Mutational study of a nanobody designed against ribonuclease P protein component 4

The target was ribonuclease P protein component 4 from the TACK group.

Target sequence: MKGKSEIRDLARQRIRWLFKLAYDETRKGNYGRARRYAELIIRVAEKGKIRVPRSIKRSICKNCRVILIPGLTARVRIRSEGSKGSHVIVTCTLCGWMKRYYIKAGIYEKKGEGVNKGSKA

Starting nanobody, numbered sequentially along the chain: QVQLQESGGGLVQAGGSLRLSCAASGYTSSILVRGWYRQAPGKEREFVAAITSRGYLLYADSVKGRFTISRDNAKNTVYLQMNSLKPEDTAVYYCAANLRRDLDKRYWGQGTQVTVSS

A model of the two together, with the target as the first chain:
């Protein structure tokens, strides 16, 4: 008989493994199979009553469910919003779905990017 | 309901170039992405490049900078320009298409042989 902690740990292991499979299939251009693995991640998390890790959740296209791989299935661009800082735009290159993630200018500048700019080039 | 026909394969020396073509017919308006895959003897078929219906270009790391995918929509044809060819590029090259409504369903051409000699 397995306790709640073991059930959650098994679900987390399955999610990591399914993500690796989905990632590998996406790189191989097997987009339908990749989508099925990504959908299984969601079902395993629901059954195990755990959250999908944020890094994995953000790597799944909300529209077509392939894995978002920068330089392959995801285009990543940085845009300046003037005094409000910068944001990252992630676009799924297969279906066009996009998401914005905001970065404050102070954080960006602390990582060595140009303080001489109010915008990103 | 989609038919794909590759052409342009052949024998070429290392450092040389070839251009592959893939003509599509049938219900081509339903295609989301067209791609090129290759299979060397004893290996799994591997992804090479793709172009989406929105015009995004996708490349495997092993061919970036050497291969260019493009299309001519009027002819329903996708091209693979292969430059700086290496013996490791020797394979049968397959054209493929995935439909917008069913990413599990993929259509394949019959393949064209590319052989790169030293």
């Amino acid at each position: 008989m397995k306790g709640k902690s073991e059930i959650r740990d098994l679900a987390r292991q399955r999610i990591r493994w399914l993500f690796k499979l989905a990632y590998d299939e996406t790189r191989k251009g097997n987009y339908g199979r990749a989508r099925r693995y990504a959908e299984l991640i969601i079902r395993v998390a629901e059954k195990g009553k755990i959250r999908v890790p944020r890094s994995i959740k953000r790597s799944i296209c909300k529209n077509c469910r392939v894995i978002l791989i920068p330089g392959l299935t995801a285009r990543v661009r940085i845009r300046s919003e003037g005094s409000k800082g910068s944001h990252v735009i992630v676009t799924c290159t297969l279906c066009g779905w996009m998401k914005r993630y905001y970065i404050k200018a102070g954080i960006y500048e602390k990582k060595g990017e140009g303080v001489n700019k109010g915008s990103k080039a | 309901q989609v038919q794909l026909q590759e052409s342009g394969g052949g024998l070429v020396q290392a450092g040389g170039s070839l251009r592959l073509s893939c003509a599509a017919s049938g219900y081509t308006s339903s295609i989301l992405v067209r791609g090129w895959y290759r299979q060397a003897p004893g290996k799994e078929r591997e992804f090479v490049a793709a172009i989406t219906s929105r015009g995004y270009l996708l490349y495997a790391d092993s061919v970036k900078g050497r291969f260019t995918i493009s299309r001519d929509n009027a002819k329903n044809t996708v091209y693979l320009q292969m430059n700086s060819l290496k013996p490791e590029d020797t394979a049968v090259y397959y054209c493929a298409a995935n439909l917008r409504r069913d990413l599990d369903k993929r259509y394949w051409g019959q393949g064209t042989q590319v052989t790169v000699s030293s």

All structures and binding effects described here were predicted by computation, and none was measured.

Round 1. The CDR2 mutation Y56Q was predicted to destabilize the complex. In the starting nanobody, Y56 lay against target residues R75 and T93, whereas the glutamine variant could not be placed reliably on the target. An aromatic ring offers a broad, flat surface to an arginine side chain, and the narrower, more flexible glutamine probably could not replace it. The starting sequence remained the working design.

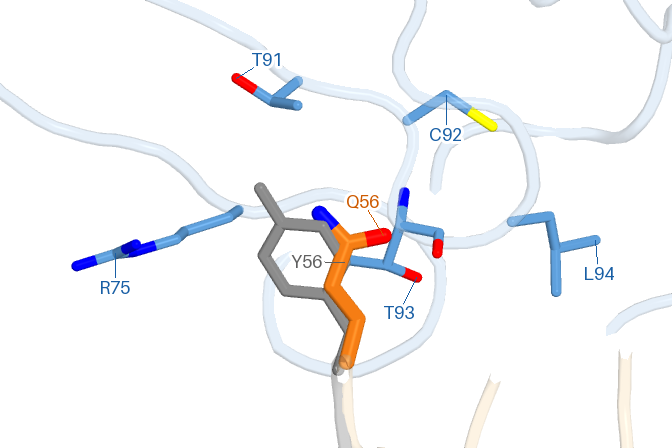
Y56Q laid onto the earlier pose near target R75 and T93, with the old side chain in gray, the new one in orange and target residues in blue. Dashes in these pictures mark polar contacts in a single prediction; the text counts only contacts that most of the models share.

Round 2. R34I, in CDR1, was predicted to stabilize the complex and entered the working design. Neither the arginine nor the isoleucine made a consistent contact with the target, although nanobody R54 now also reached target C95. The contacts therefore offered little explanation. Isoleucine is well suited to β-strands and may have steadied the segment carrying the neighboring interface residues, L32 and V33.

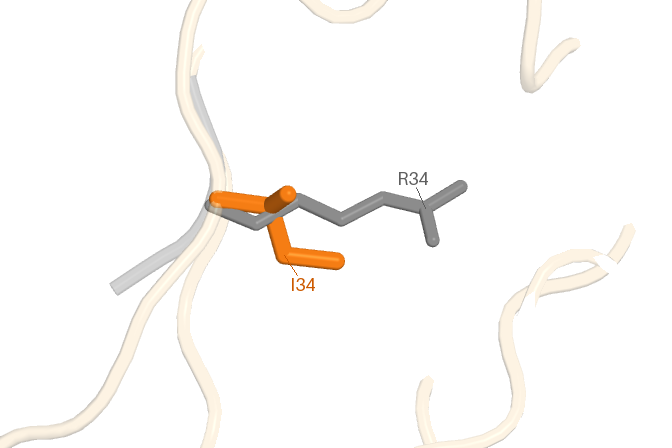
R34I in the nanobody, with no target residue near enough to be drawn.

Round 3. With N98Q in CDR3, the complex was predicted to be less stable. The asparagine had only grazed target Y31, while the glutamine, longer by a methylene group, rested against it. Closer contact thus brought no benefit. The longer amide may have crowded a spot where nanobody V33 and L103 already met the same tyrosine. N98 was retained.

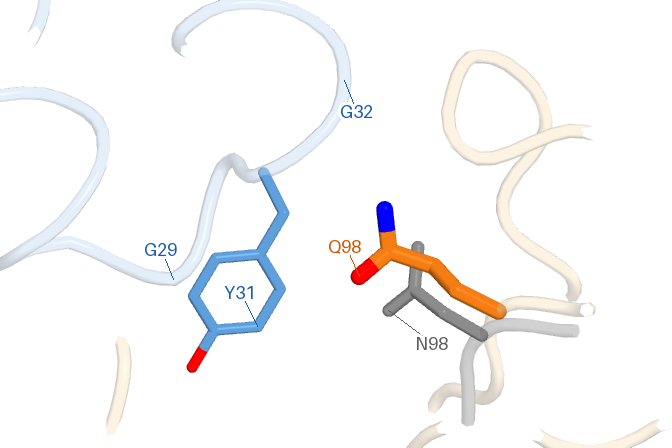
N98Q beside target G29, Y31 and G32.

Round 4. R54D, in CDR2, was predicted to destabilize the complex severely and was discarded. The arginine had lain along target C95 and G96, but with aspartate no dependable binding arrangement emerged. Aspartate lacks the long aliphatic stem of arginine and holds its charge close to the backbone. It probably brought a strongly hydrated group up to a patch that offered no compensating partner.

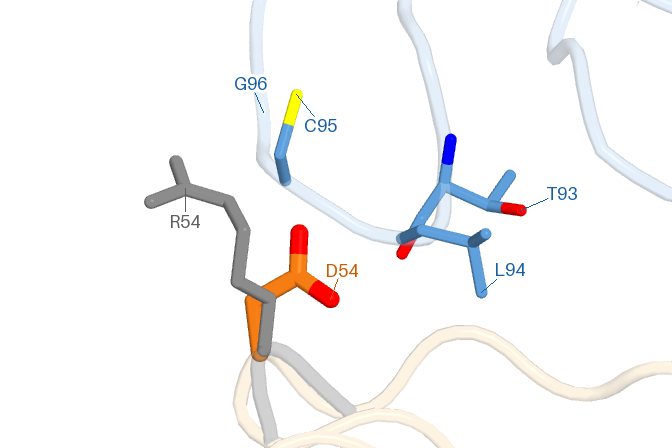
R54D superimposed on the earlier pose, next to target L94, C95 and G96.

Round 5. The CDR2 mutation Y59L left predicted stability essentially unchanged. Tyrosine and leucine alike made only glancing contact with target L72. Elsewhere, framework residue Y37 of the nanobody lost its packing against target G29, at no evident net cost. Position 59 appeared too peripheral for the loss of its ring to matter, and the working design kept the tyrosine.

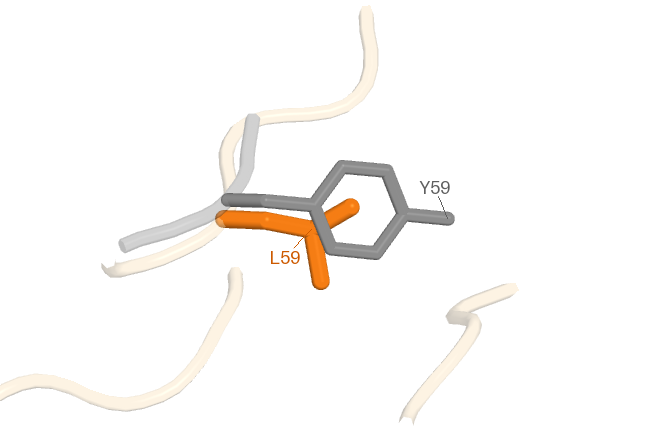
Y59L, shown without target residues because none lies close enough.

Round 6. D104N, in CDR3, was predicted to neither stabilize nor destabilize the complex appreciably. The aspartate had sat against target G32 and formed salt bridges with R35 and R36 on the same helix. Asparagine, similar in shape but neutral, kept the G32 contact and gave up the salt bridges. These ion pairs therefore seemed to add little, as often happens when water competes for charged groups. The mutation was not carried forward.

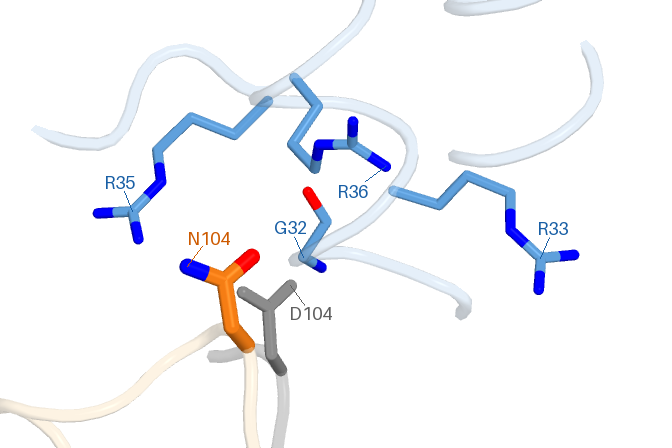
D104N facing target G32, R35 and R36.

Round 7. For Y59F, the predicted stability again matched that of the working design. Phenylalanine, which is tyrosine without the hydroxyl, brushed target L72 just as lightly. Together with the leucine variant, this suggested that the interface depended on neither the hydroxyl nor the ring at this position. Y59 stayed in place.

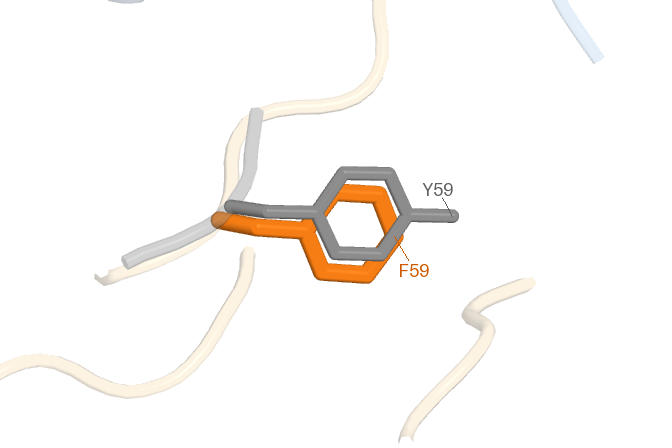
Y59F, with no target residue within drawing range.

Round 8. The CDR1 mutation V33M was predicted to destabilize the complex greatly. Valine had fitted against both Y31 on the target helix and L94 on a target loop, whereas the methionine variant yielded no trustworthy model of the complex. Both side chains are hydrophobic, so the likelier cause was shape: methionine is longer and may have held the two surfaces apart. Valine was kept.

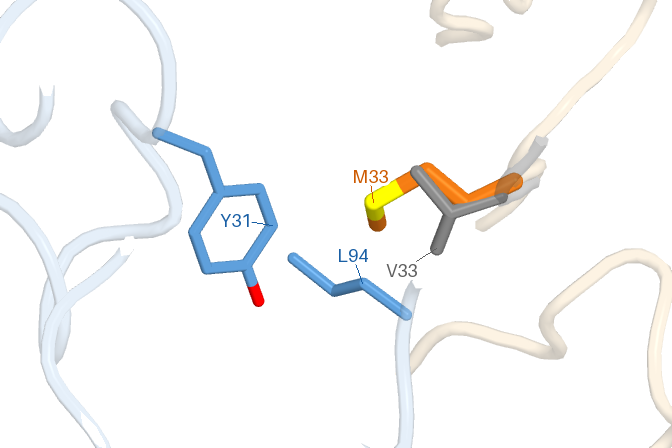
V33M near target Y31 and L94.

Round 9. A large destabilization was predicted for L103P in CDR3. The leucine had contributed in two ways, with its side chain against target Y31 and its backbone hydrogen-bonded to the backbone of target G32. With proline, the position of the nanobody became uncertain. Proline has a shorter reach, lacks an amide hydrogen and restricts the backbone, so it could have disturbed the packing, the hydrogen bond or the shape of the loop. This one variant could not separate those effects, and it was dropped.

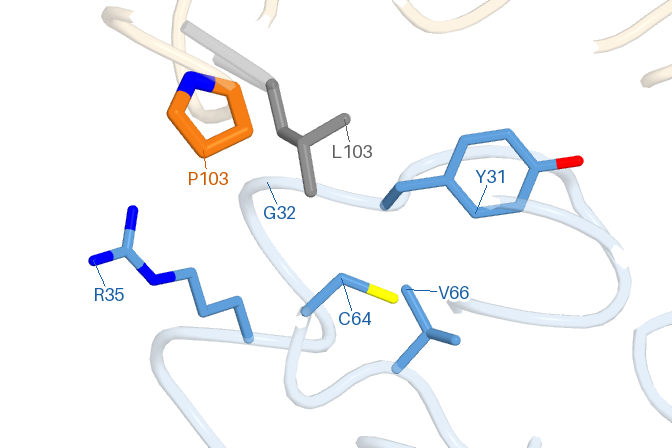
L103P among target Y31, G32, R35 and V66.

Round 10. D104Y was predicted to leave the complex much less stable and was rejected. In place of the aspartate's contact with target G32 and its salt bridges to R35 and R36, the tyrosine variant gave no reliable bound structure. Loss of charge was an unlikely explanation, since asparagine had been tolerated. More probably, a small side chain could approach the helix closely at G32, where a bulky ring could not be accommodated.

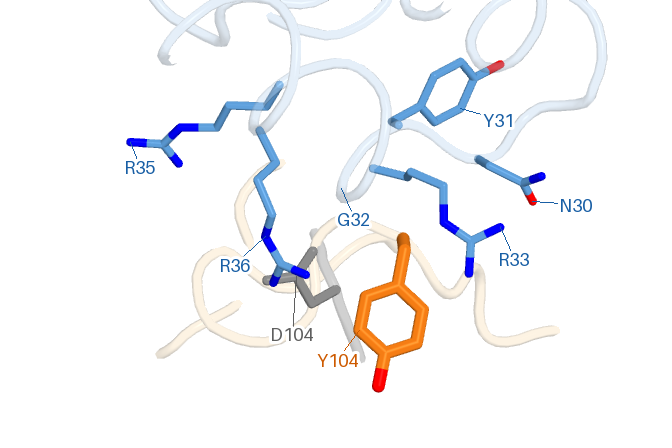
D104Y alongside target G32, R33, R35 and R36.

Round 11. R54P was predicted to stabilize the complex, and it joined R34I in the working design. Whereas arginine had contacted target C95 and G96, proline settled against L94 and C95. In addition, nanobody L32 gained contact with target C95, and nanobody L103 with target R35. The compact, nonpolar ring plausibly suited this hydrophobic stretch of the target loop and may also have stiffened CDR2 in a favorable shape. The contrast with L103P suggested that the value of a proline depended on its local setting.

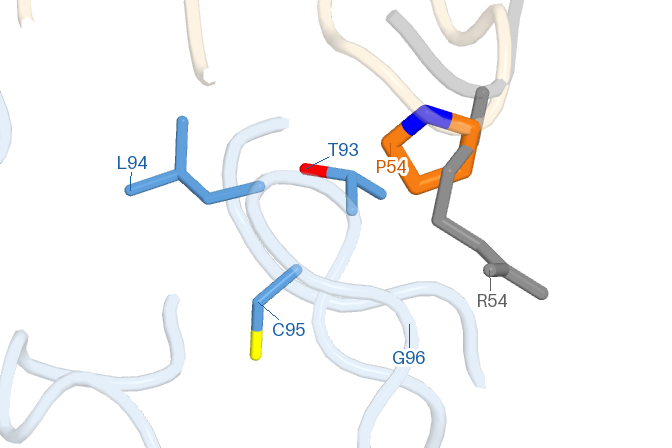
R54P next to target T93, L94, C95 and G96.

Round 12. The CDR3 mutation R106G was predicted to destabilize the complex markedly. Arginine had formed a hydrogen bond to the backbone of target G29, and the glycine variant had no well-defined placement on the target. Glycine has no side chain with which to reach that backbone, and it also makes a loop more flexible. Either change might have loosened the hold of CDR3. R106 was preserved.

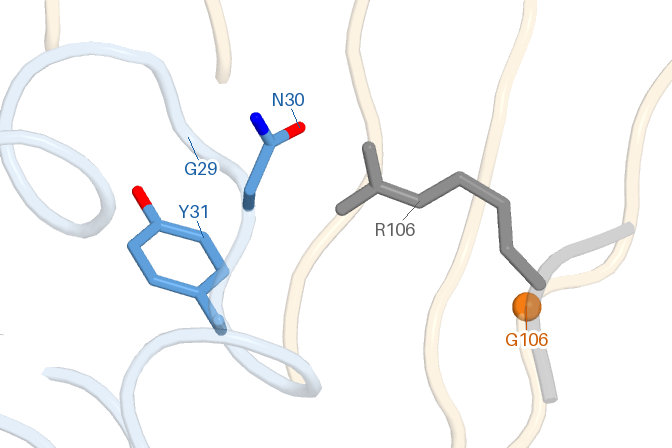
R106G near target G29, N30 and Y31.

Round 13. V33M, now introduced into the design containing P54, was once more predicted to be strongly destabilizing. This time the model showed methionine touching target Y31 and L94, the same partners as valine. The identity of the contacts did not explain the penalty, but its recurrence in a second background supported the idea that the longer side chain fitted poorly. The working design was unchanged.

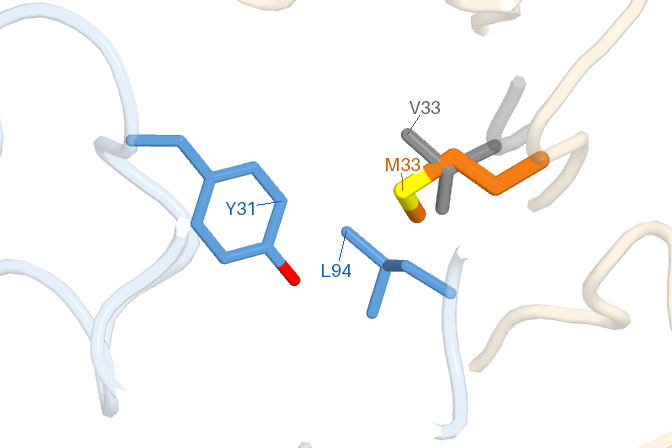
V33M in the P54 background, with target Y31 and L94.

Round 14. With V33L, the complex was predicted to lose much of its stability. Leucine also met target Y31 and L94, but nanobody F47 lost contact with target K28, while nanobody D104 regained contact with target G32. These changes hinted that the extra bulk had shifted the nanobody on the target surface. Because methionine and leucine are both larger than valine and lack its β-branch, the site appeared to select for size and shape as well as hydrophobicity. V33 remained.

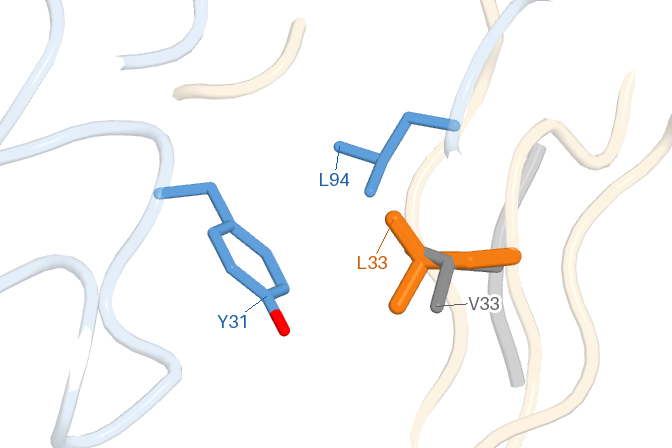
V33L adjoining target Y31 and L94.

Round 15. P54N was predicted to destabilize the complex substantially, so proline was retained. The proline had rested firmly on target L94 and C95, whereas asparagine only skimmed these residues and G96. Asparagine resembles the aspartate tried earlier but is uncharged, so negative charge could not account for both results. The series suggested that this patch favored nonpolar carbon, supplied best by the proline ring and in part by the arginine stem, over a short polar side chain.

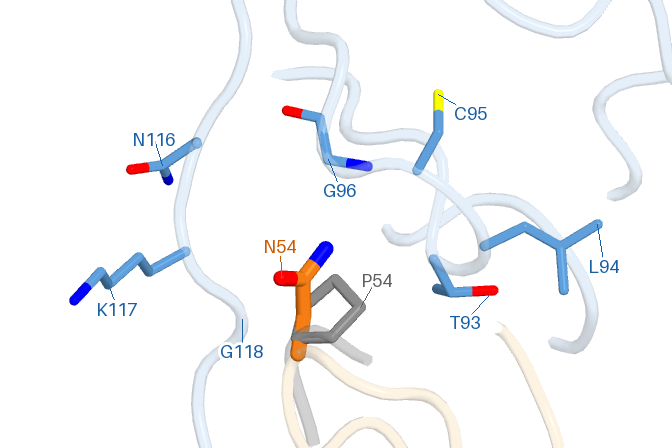
P54N close to target L94, C95 and G96.

Round 16. In CDR2, L58M was predicted to destabilize the complex. Methionine kept the leucine's contact with target L72 and extended to L94. Further contacts appeared between nanobody L32 and target C64, nanobody P54 and target T93, and nanobody L103 and target V66. These gains did not explain the outcome, and they showed that a more extensive interface need not score as a more stable one. The flexible methionine may have fitted less snugly than leucine, which was kept.

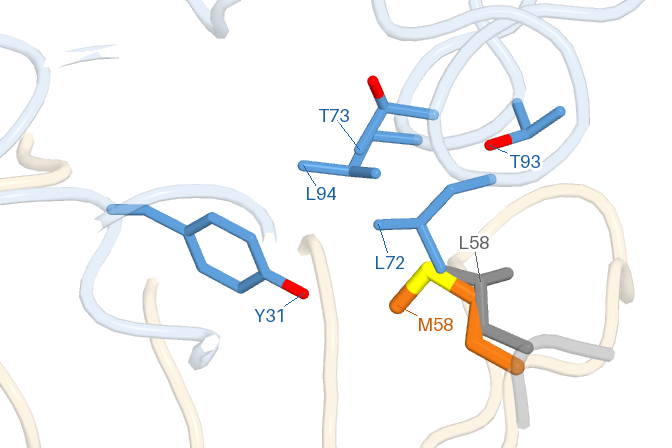
L58M near target L72, T73 and L94.

Round 17. L58I was predicted to destabilize the complex to a large degree and was not adopted. Isoleucine still touched target L72, while nanobody L103 and D104 gained packing against target G32, and D104 also against target R36. Again, the contacts did not reveal the cause. Isoleucine has the same volume as leucine but branches nearer the backbone, so this result and the methionine result both pointed to a preference for the particular shape of leucine.

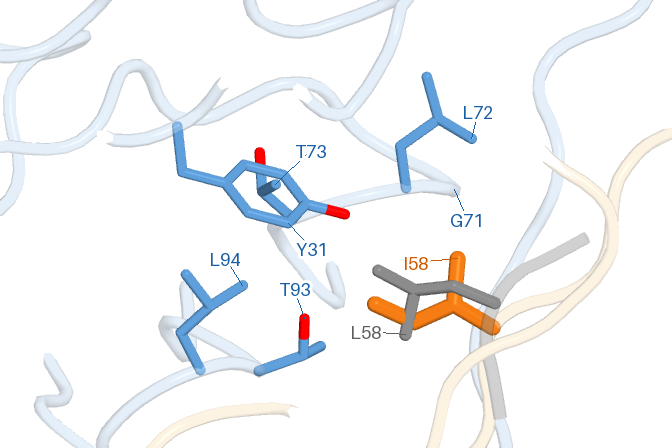
L58I near target G71, L72 and L94.

The best design overall carried R34I+R54P. It was predicted, with a confidently modelled interface, to form a much more stable complex than the starting nanobody.

Final sequence: QVQLQESGGGLVQAGGSLRLSCAASGYTSSILVIGWYRQAPGKEREFVAAITSPGYLLYADSVKGRFTISRDNAKNTVYLQMNSLKPEDTAVYYCAANLRRDLDKRYWGQGTQVTVSS

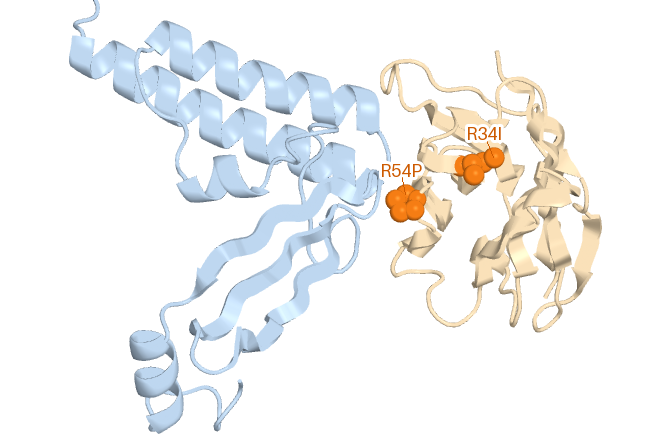
The whole final complex, with the target in pale blue, the nanobody in pale orange and the side chains of I34 and P54 as orange spheres.

The predictions favored a binder with closely fitted nonpolar side chains around target Y31, L72, L94 and C95. In the nanobody, this meant a small valine at 33 against Y31 and L94, proline at 54 against L94 and C95, leucine at 58 against L72, and leucine at 103 against Y31. They also favored the aromatic Y56 over target R75 and T93, the long hydrogen-bonding R106 at the target G29 backbone, and isoleucine over arginine at 34, away from the target. Nanobody L32, Y37, F47, T52 and D102 made further contacts whose importance was not tested. Position 104 accepted a small polar residue with or without charge, and position 59 tolerated both hydrophobic replacements. The changes to avoid, according to the predictions, were added bulk at 33, 98 or 104, short polar residues at 54, other hydrophobic shapes at 58, proline at 103, and loss of the ring at 56 or the side chain at 106.